# Nanobody substitutions against ferrous iron transport protein A

The target was ferrous iron transport protein A from an unclassified Spirochaetota bacterium, possibly a single domain of it.

Target sequence: MEQCMNHLSNIDGLRLTDSSSGSVVRVERFSGGEKLRDKLLSMGLLPGKDIEVISVRKNGPVIVKINDTRIVIGHGMASKIVISPVQN

Starting nanobody: EVQLVESGGGLVQAGDSLRLSCTASGRTSSIYLMAWFRQAPGKEREFVSVILPSYGITDYADSVRGRFSISADSAKNTVYLQMNSLKPEDTAVYYCAVAGGYPDFLLVEEDDFDHWGQGTQVTVSS

The site comprised strand residues including target Ile63 and Thr69 to Ile73, a loop including Arg57 to Pro61, and helical residues including Lys39, Met43 and Met77. The nanobody's CDR3 hydrogen-bonded backbone to backbone with target Arg70, Val72 and Gly74, while CDR2 lay against the loop.

All structures and binding effects were predicted computationally, not measured. Numbering runs sequentially along each chain, without an antibody scheme. Each variant was built on and compared with the current lead, initially the starting nanobody.

## Variant 1: Tyr102Phe

Tyr102Phe left predicted binding essentially unchanged. Neither ring at this CDR3 position steadily touched the target, so the hydroxyl seemed dispensable. The substitution was not kept.

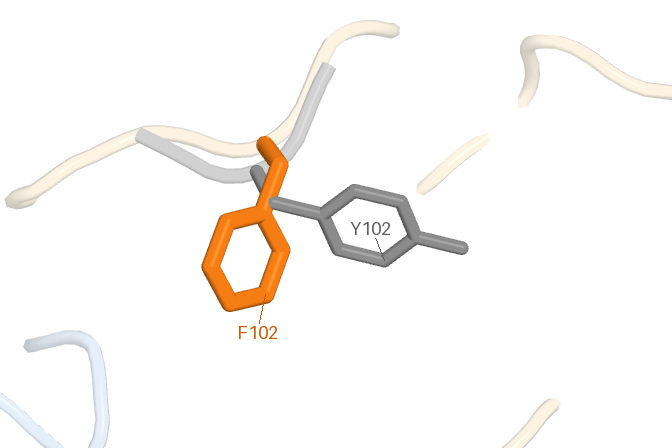
Tyr102Phe, with the old side chain gray and the new one orange; target residues, blue in these close-ups, are too distant to be drawn here. In every panel, a dashed line is a polar contact in that particular model; the text follows the consensus of the predictions, so the two can differ.

## Variant 2: Leu106Phe

Leu106Phe increased predicted affinity and became the current lead. Both CDR3 residues bonded to target Val72 through the backbone, so the contacts did not explain the gain.

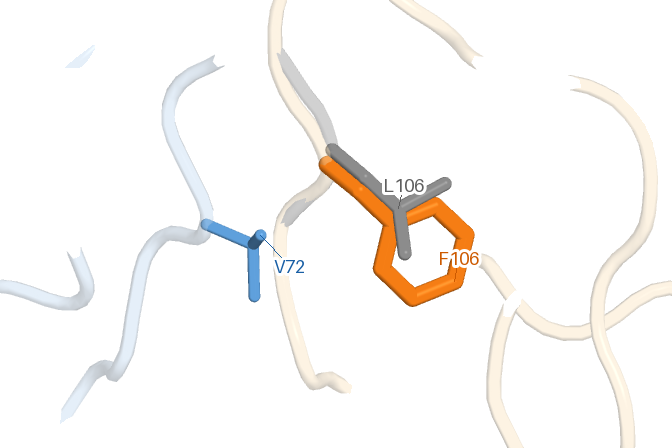
Leu106Phe beside target Val72.

## Variant 3: Leu33Phe and Phe105Tyr

Leu33Phe with Phe105Tyr was predicted to bind worse and was dropped. In CDR1, Phe33 reached target Val72, while binder Tyr32 and Leu52 lost it. In CDR3, Tyr105 kept target Met43 and Met77 but exchanged Lys39 and Ile73 for Ile71. A hydroxyl may suit this largely nonpolar patch poorly, though neither substitution was isolated.

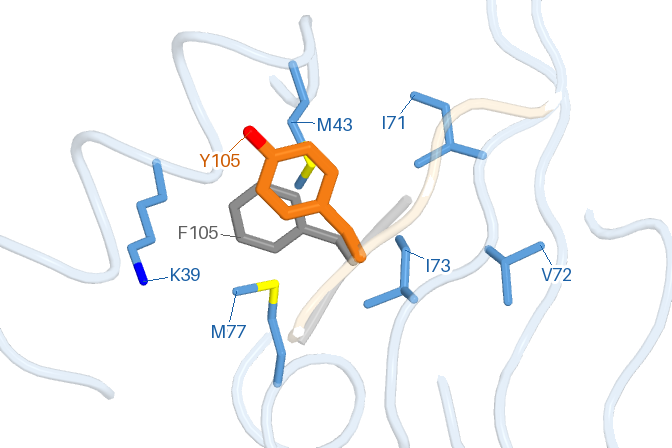
Phe105Tyr among target Lys39, Met43, Ile71, Ile73 and Met77.

## Variant 4: Asp59Pro and Val108Ile

Asp59Pro with Val108Ile sharply reduced predicted binding. In CDR2, Asp59 had packed against target Ile54 and formed a salt bridge with Arg70; proline touched only Ile63. In CDR3, Ile108 preserved valine's contacts and added target Val72. Losing the charge pair was the likelier cause, and the lead stayed.

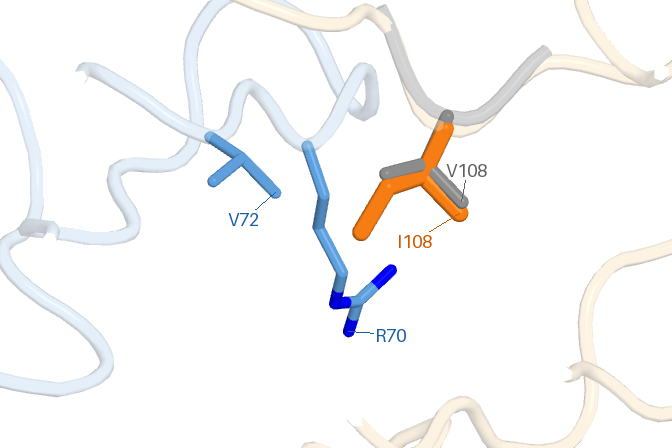
Val108Ile beside target Arg70 and Val72.

## Variant 5: Leu33Ser and Gly101Glu

Leu33Ser plus Gly101Glu gave a much poorer predicted binder and was discarded. Neither position steadily contacted the target before or after, yet binder Tyr32 and Leu52 lost target Val72, and Glu109 lost its hydrogen bond to target Thr69. Shrinking the leucine or replacing the flexible glycine may have reshaped the loops.

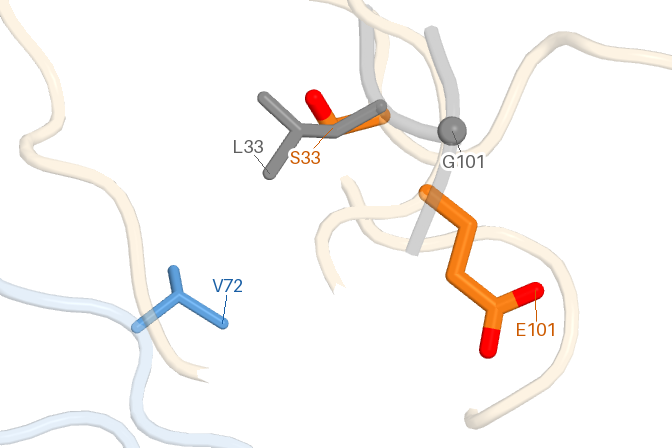
Leu33Ser and Gly101Glu, with target Val72.

## Variant 6: Tyr55Phe and Tyr102His

Predicted affinity barely moved with Tyr55Phe and Tyr102His, so neither was kept. In CDR2, Phe55 retained the packing against target Gly60 and Pro61 and added a backbone hydrogen bond to Arg57. His102, like tyrosine, made no steady contact.

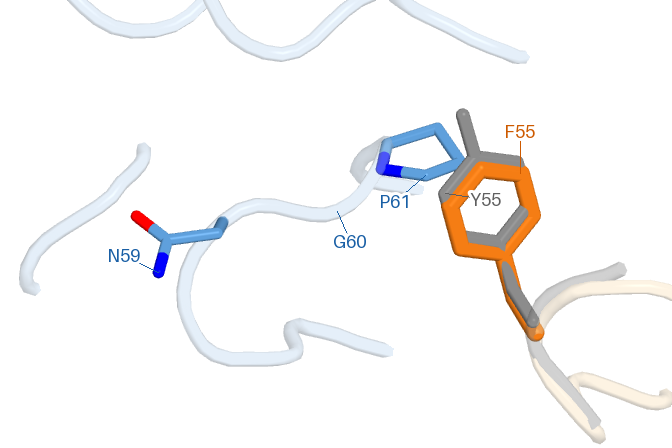
Tyr55Phe beside target Asn59, Gly60 and Pro61.

## Variant 7: Leu33Phe, Gly56Arg and Asp59Lys

Together, Leu33Phe, Gly56Arg and Asp59Lys were expected to hurt badly and were dropped. The complex could not be modelled reliably. In the lead, binder Gly56 had bonded to target Arg57 and Asp59 had paired with target Arg70, so placing positive charges near both arginines plausibly caused repulsion.

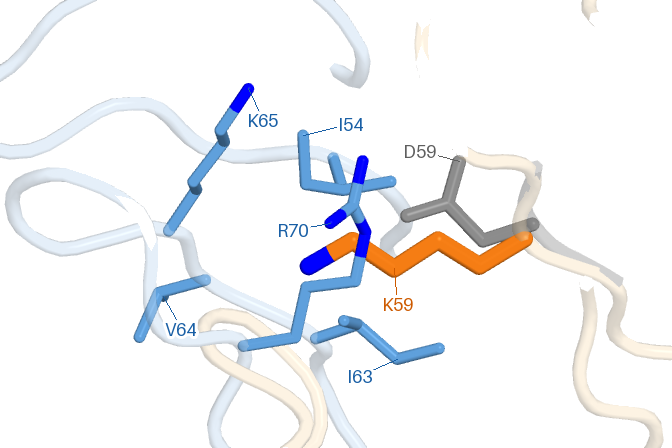
Asp59Lys, laid onto the earlier design's pose, near target Ile54, Lys65 and Arg70.

## Variant 8: Leu52Tyr and Tyr55Phe

Predicted binding fell with Leu52Tyr and Tyr55Phe, and the lead stayed. Tyr52 touched target Pro61 and Val72 as leucine had, and Phe55 extended its packing to Arg57 and Asn59. However, binder Gly56 lost its hydrogen bond and Tyr32 lost target Val72. The bulkier residue at 52 may have displaced its neighbors.

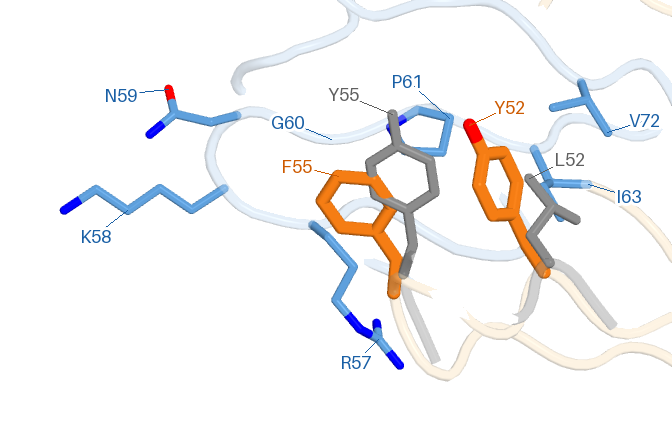
Leu52Tyr and Tyr55Phe with target Arg57, Gly60, Pro61 and Val72.

## Variant 9: Tyr55Phe

Tyr55Phe alone made little difference to predicted affinity and was not adopted. Either ring packed against target Gly60 and Pro61, suggesting that the hydroxyl added little. This pointed to Leu52Tyr as the liability in variant 8.

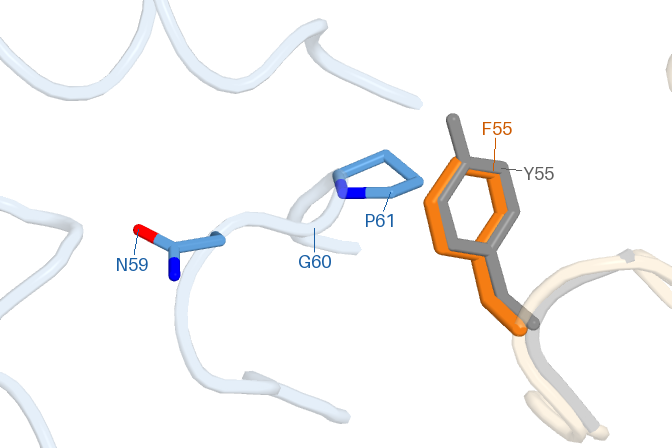
Tyr55Phe next to target Asn59, Gly60 and Pro61.

## Variant 10: Tyr32His, Leu33Tyr and Val108Phe

Tyr32His, Leu33Tyr and Val108Phe greatly decreased predicted affinity and were discarded. No trustworthy binding arrangement emerged. Binder Tyr32 had rested on target Val72, and Val108 had both bonded to and packed against target Arg70. Larger rings at 33 or 108 may have crowded the strand, but the effects could not be separated.

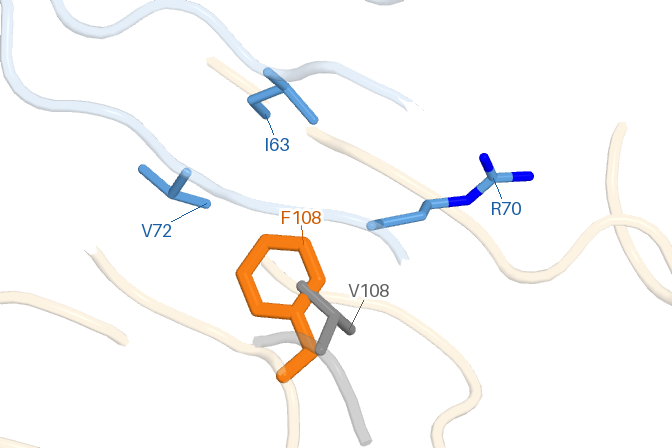
Val108Phe near target Ile63, Arg70 and Val72.

## Variant 11: Ile57Thr, Phe106Tyr and Glu109Met

The variant carrying Ile57Thr, Phe106Tyr and Glu109Met was predicted to bind far worse and was dropped. In CDR2, the smaller, more polar Thr57 kept target Ile63 but lost Arg57 and Pro61. In CDR3, Met109 gave up the hydrogen bond to target Thr69, while Tyr106 kept its backbone bond. Either loss could have contributed.

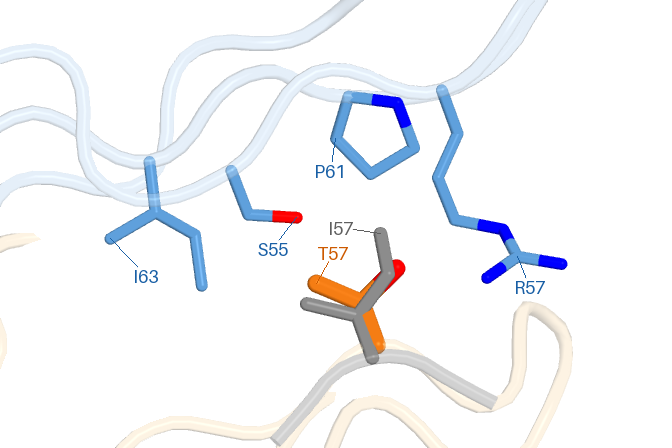
Ile57Thr among target Ser55, Arg57, Pro61 and Ile63.

## Variant 12: Phe105Ile and Leu107Ile

Phe105Ile with Leu107Ile improved predicted binding, and both entered the current lead. Ile105 kept target Lys39 and Met43, gained Leu40, and lost Ile73 and Met77. Its CDR3 neighbor Ile107 kept target Met43 but lost Ile71. These shifts did not clearly explain the gain; beta-branched residues favor extended backbones and might have supported the strand pairing.

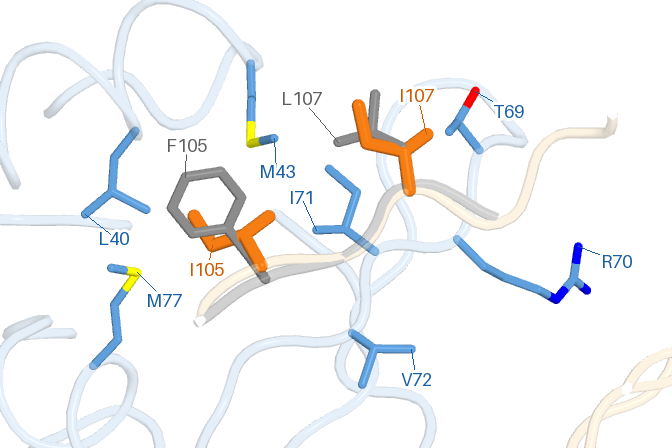
Phe105Ile and Leu107Ile with target Leu40, Met43, Ile71 and Met77.

## Variant 13: Leu52Pro and Glu109Ile

Leu52Pro and Glu109Ile produced a poorer predicted binder and were not kept. Leucine had packed against target Pro61, whereas proline only grazed Pro61 and Ile63. Ile109 lost both the packing and the hydrogen bond to target Thr69. New contacts elsewhere apparently failed to compensate.

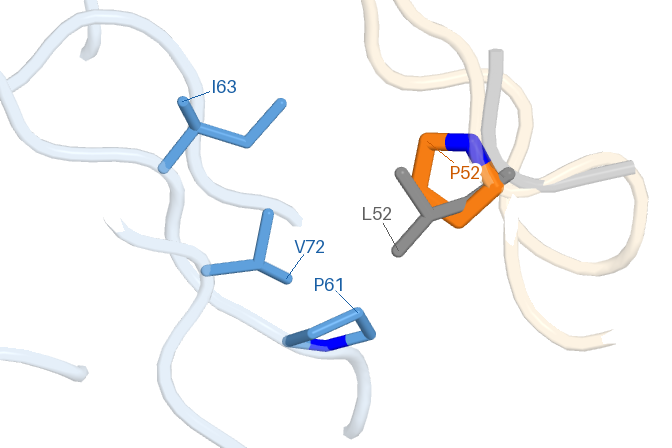
Leu52Pro near target Pro61, Ile63 and Val72.

## Variant 14: Leu33Ile and Phe106Ala

Predicted affinity dropped steeply with Leu33Ile and Phe106Ala, leaving the lead in place. Position 33 still only brushed target Val72, and Ala106 retained the backbone bond to it. The contacts offered no explanation, though the phenyl ring may have supported the binder's own loop.

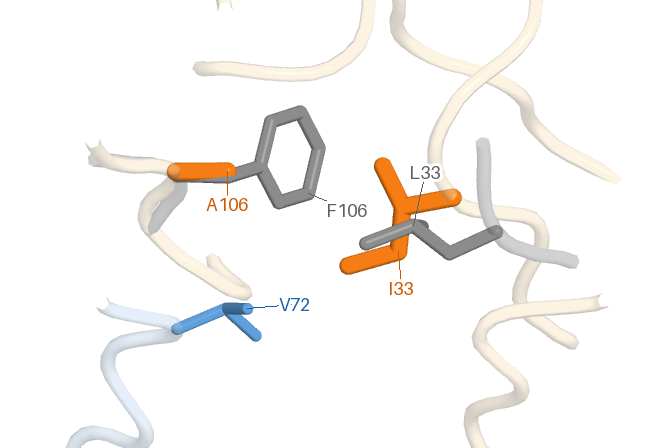
Leu33Ile and Phe106Ala beside target Val72.

## Variant 15: Tyr55Leu, Ile57His and Asp59Met

Tyr55Leu, Ile57His and Asp59Met were expected to hurt severely and were discarded. The modelled placement was unreliable. The substitutions removed the ring on target Pro61, the aliphatic side chain on Ile63 and the charge opposite Arg70, probably undermining CDR2 as a whole.

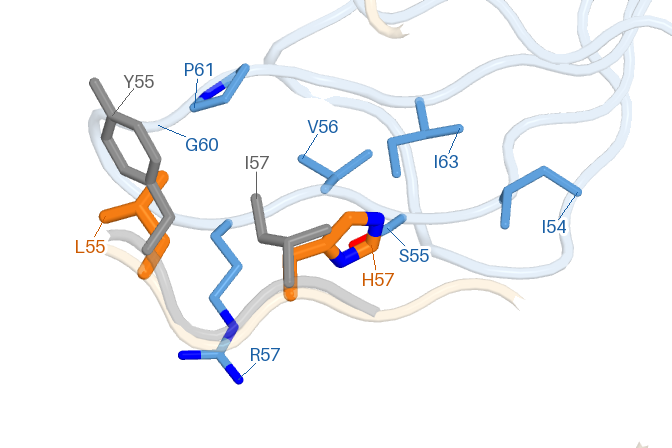
Tyr55Leu and Ile57His, laid onto the earlier design's pose, near target Arg57, Gly60, Pro61 and Ile63.

## Variant 16: Gly56Tyr, Asp104Glu and Ile107Lys

Gly56Tyr, Asp104Glu and Ile107Lys gave a better predicted binder, which became the current lead. Tyr56 kept the backbone hydrogen bond to target Arg57. In CDR3, Glu104 kept the backbone bond to target Gly74 and the packing against Met77. Lys107 retained target Met43 and added Thr69, perhaps through its longer reach. No single substitution could be credited.

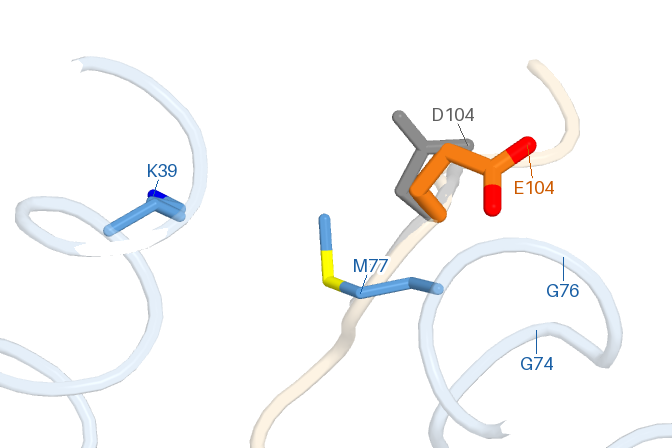
Asp104Glu near target Lys39, Gly74 and Met77.

## Variant 17: Tyr56Gly and Phe106Leu

The reversions Tyr56Gly and Phe106Leu reduced predicted binding and were not kept. Gly56 lost the hydrogen bond and scarcely reached target Arg57, while Leu106 still bonded to target Val72. The result agreed with variant 2, leaving the contribution of Tyr56 uncertain.

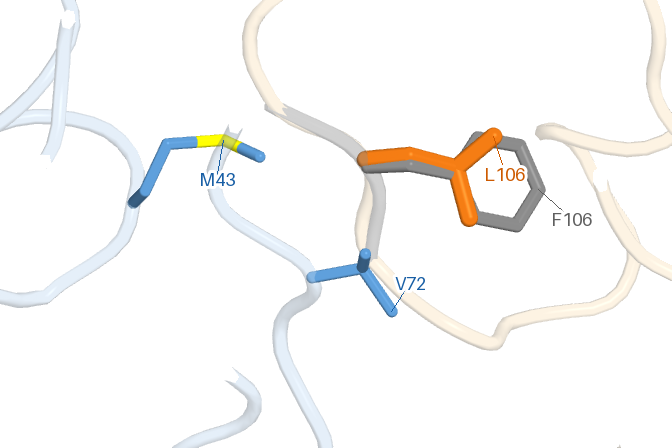
Phe106Leu with target Met43 and Val72.

## Variant 18: Lys107His

Lys107His decreased predicted affinity, so lysine stayed. Histidine kept target Met43 and Thr69 and even added Ile71, so lost contacts were not the explanation. A flexible chain may fit between helix and strand better than a rigid, polar ring.

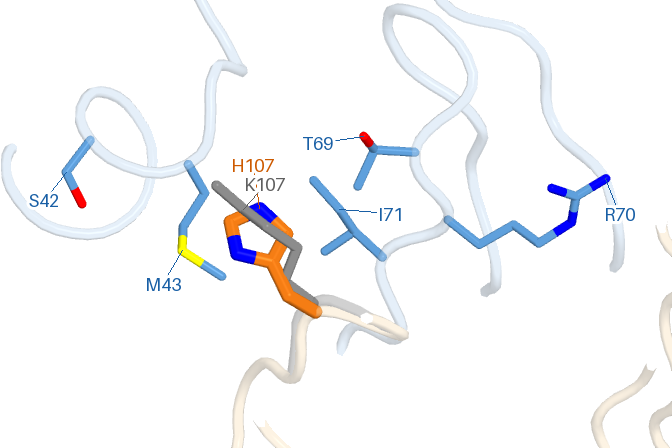
Lys107His among target Met43, Thr69 and Ile71.

## Variant 19: Tyr55Asn, Tyr56Thr and Asp59Gly

With Tyr55Asn, Tyr56Thr and Asp59Gly, the nanobody was predicted to bind much worse, and the lead stayed. Asn55 lost target Gly60 and Pro61, and Gly59 lost the salt bridge to target Arg70, although Thr56 kept its backbone bond. New CDR2 contacts with target Ser55 and Val56 apparently could not replace the ring and the charge.

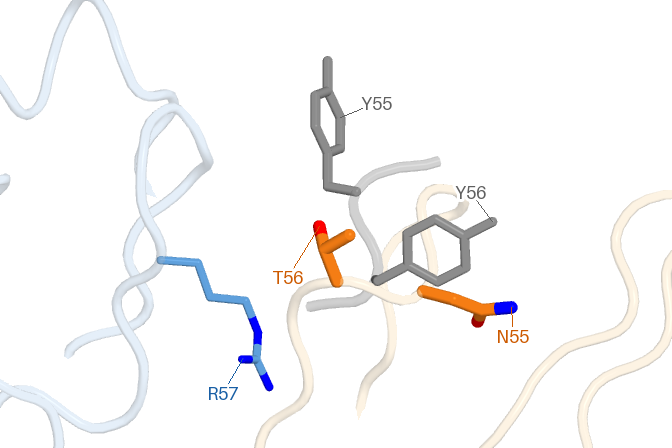
Tyr55Asn and Tyr56Thr near target Arg57, with the old binder laid onto the new pose.

## The best design

Variant 16 was the best overall, carrying Gly56Tyr, Asp104Glu, Phe105Ile, Leu106Phe and Leu107Lys relative to the start. It was predicted to bind far better than the starting nanobody, with a confidently modelled interface.

Final sequence: EVQLVESGGGLVQAGDSLRLSCTASGRTSSIYLMAWFRQAPGKEREFVSVILPSYYITDYADSVRGRFSISADSAKNTVYLQMNSLKPEDTAVYYCAVAGGYPEIFKVEEDDFDHWGQGTQVTVSS

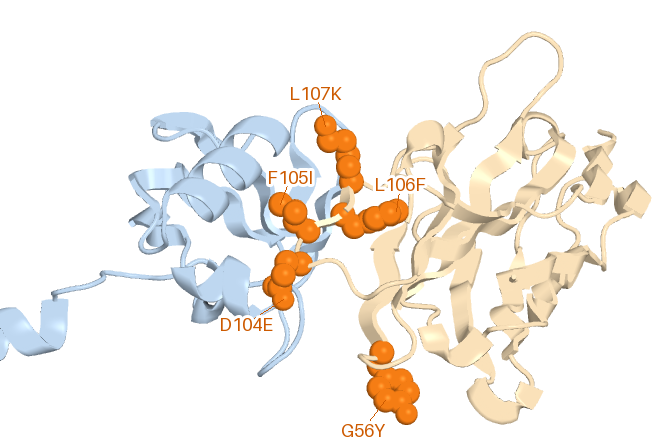
The final complex, with the target pale blue, the binder pale orange and side chains differing from the start as orange spheres.

## What the predictions favor

The predictions favored a CDR3 paired with the target backbone, through binder 104, 106 and 108 opposite target Gly74, Val72 and Arg70. Phenylalanine outperformed leucine at 106, and lysine outperformed histidine at 107. The best design placed nonpolar Ile105 against target Met43, Ile71, Ile73 and Met77, kept Val108 compact, and used Glu109 to hydrogen-bond to target Thr69.

In CDR2, the favored pattern was an aromatic ring at 55 on target Gly60 and Pro61, aliphatic side chains at 52 and 57, and acidic Asp59 opposite target Arg70. Binder Tyr32 covered target Val72, and framework Asp62 paired with target Lys65. Position 102 tolerated each ring tried.

The predictions argued against replacing Asp59, putting positive charge in CDR2 near the target's arginines, losing the ring at 55, and altering Leu33, Leu52 or Glu109. These warnings came from combined substitutions, so each remains an inference.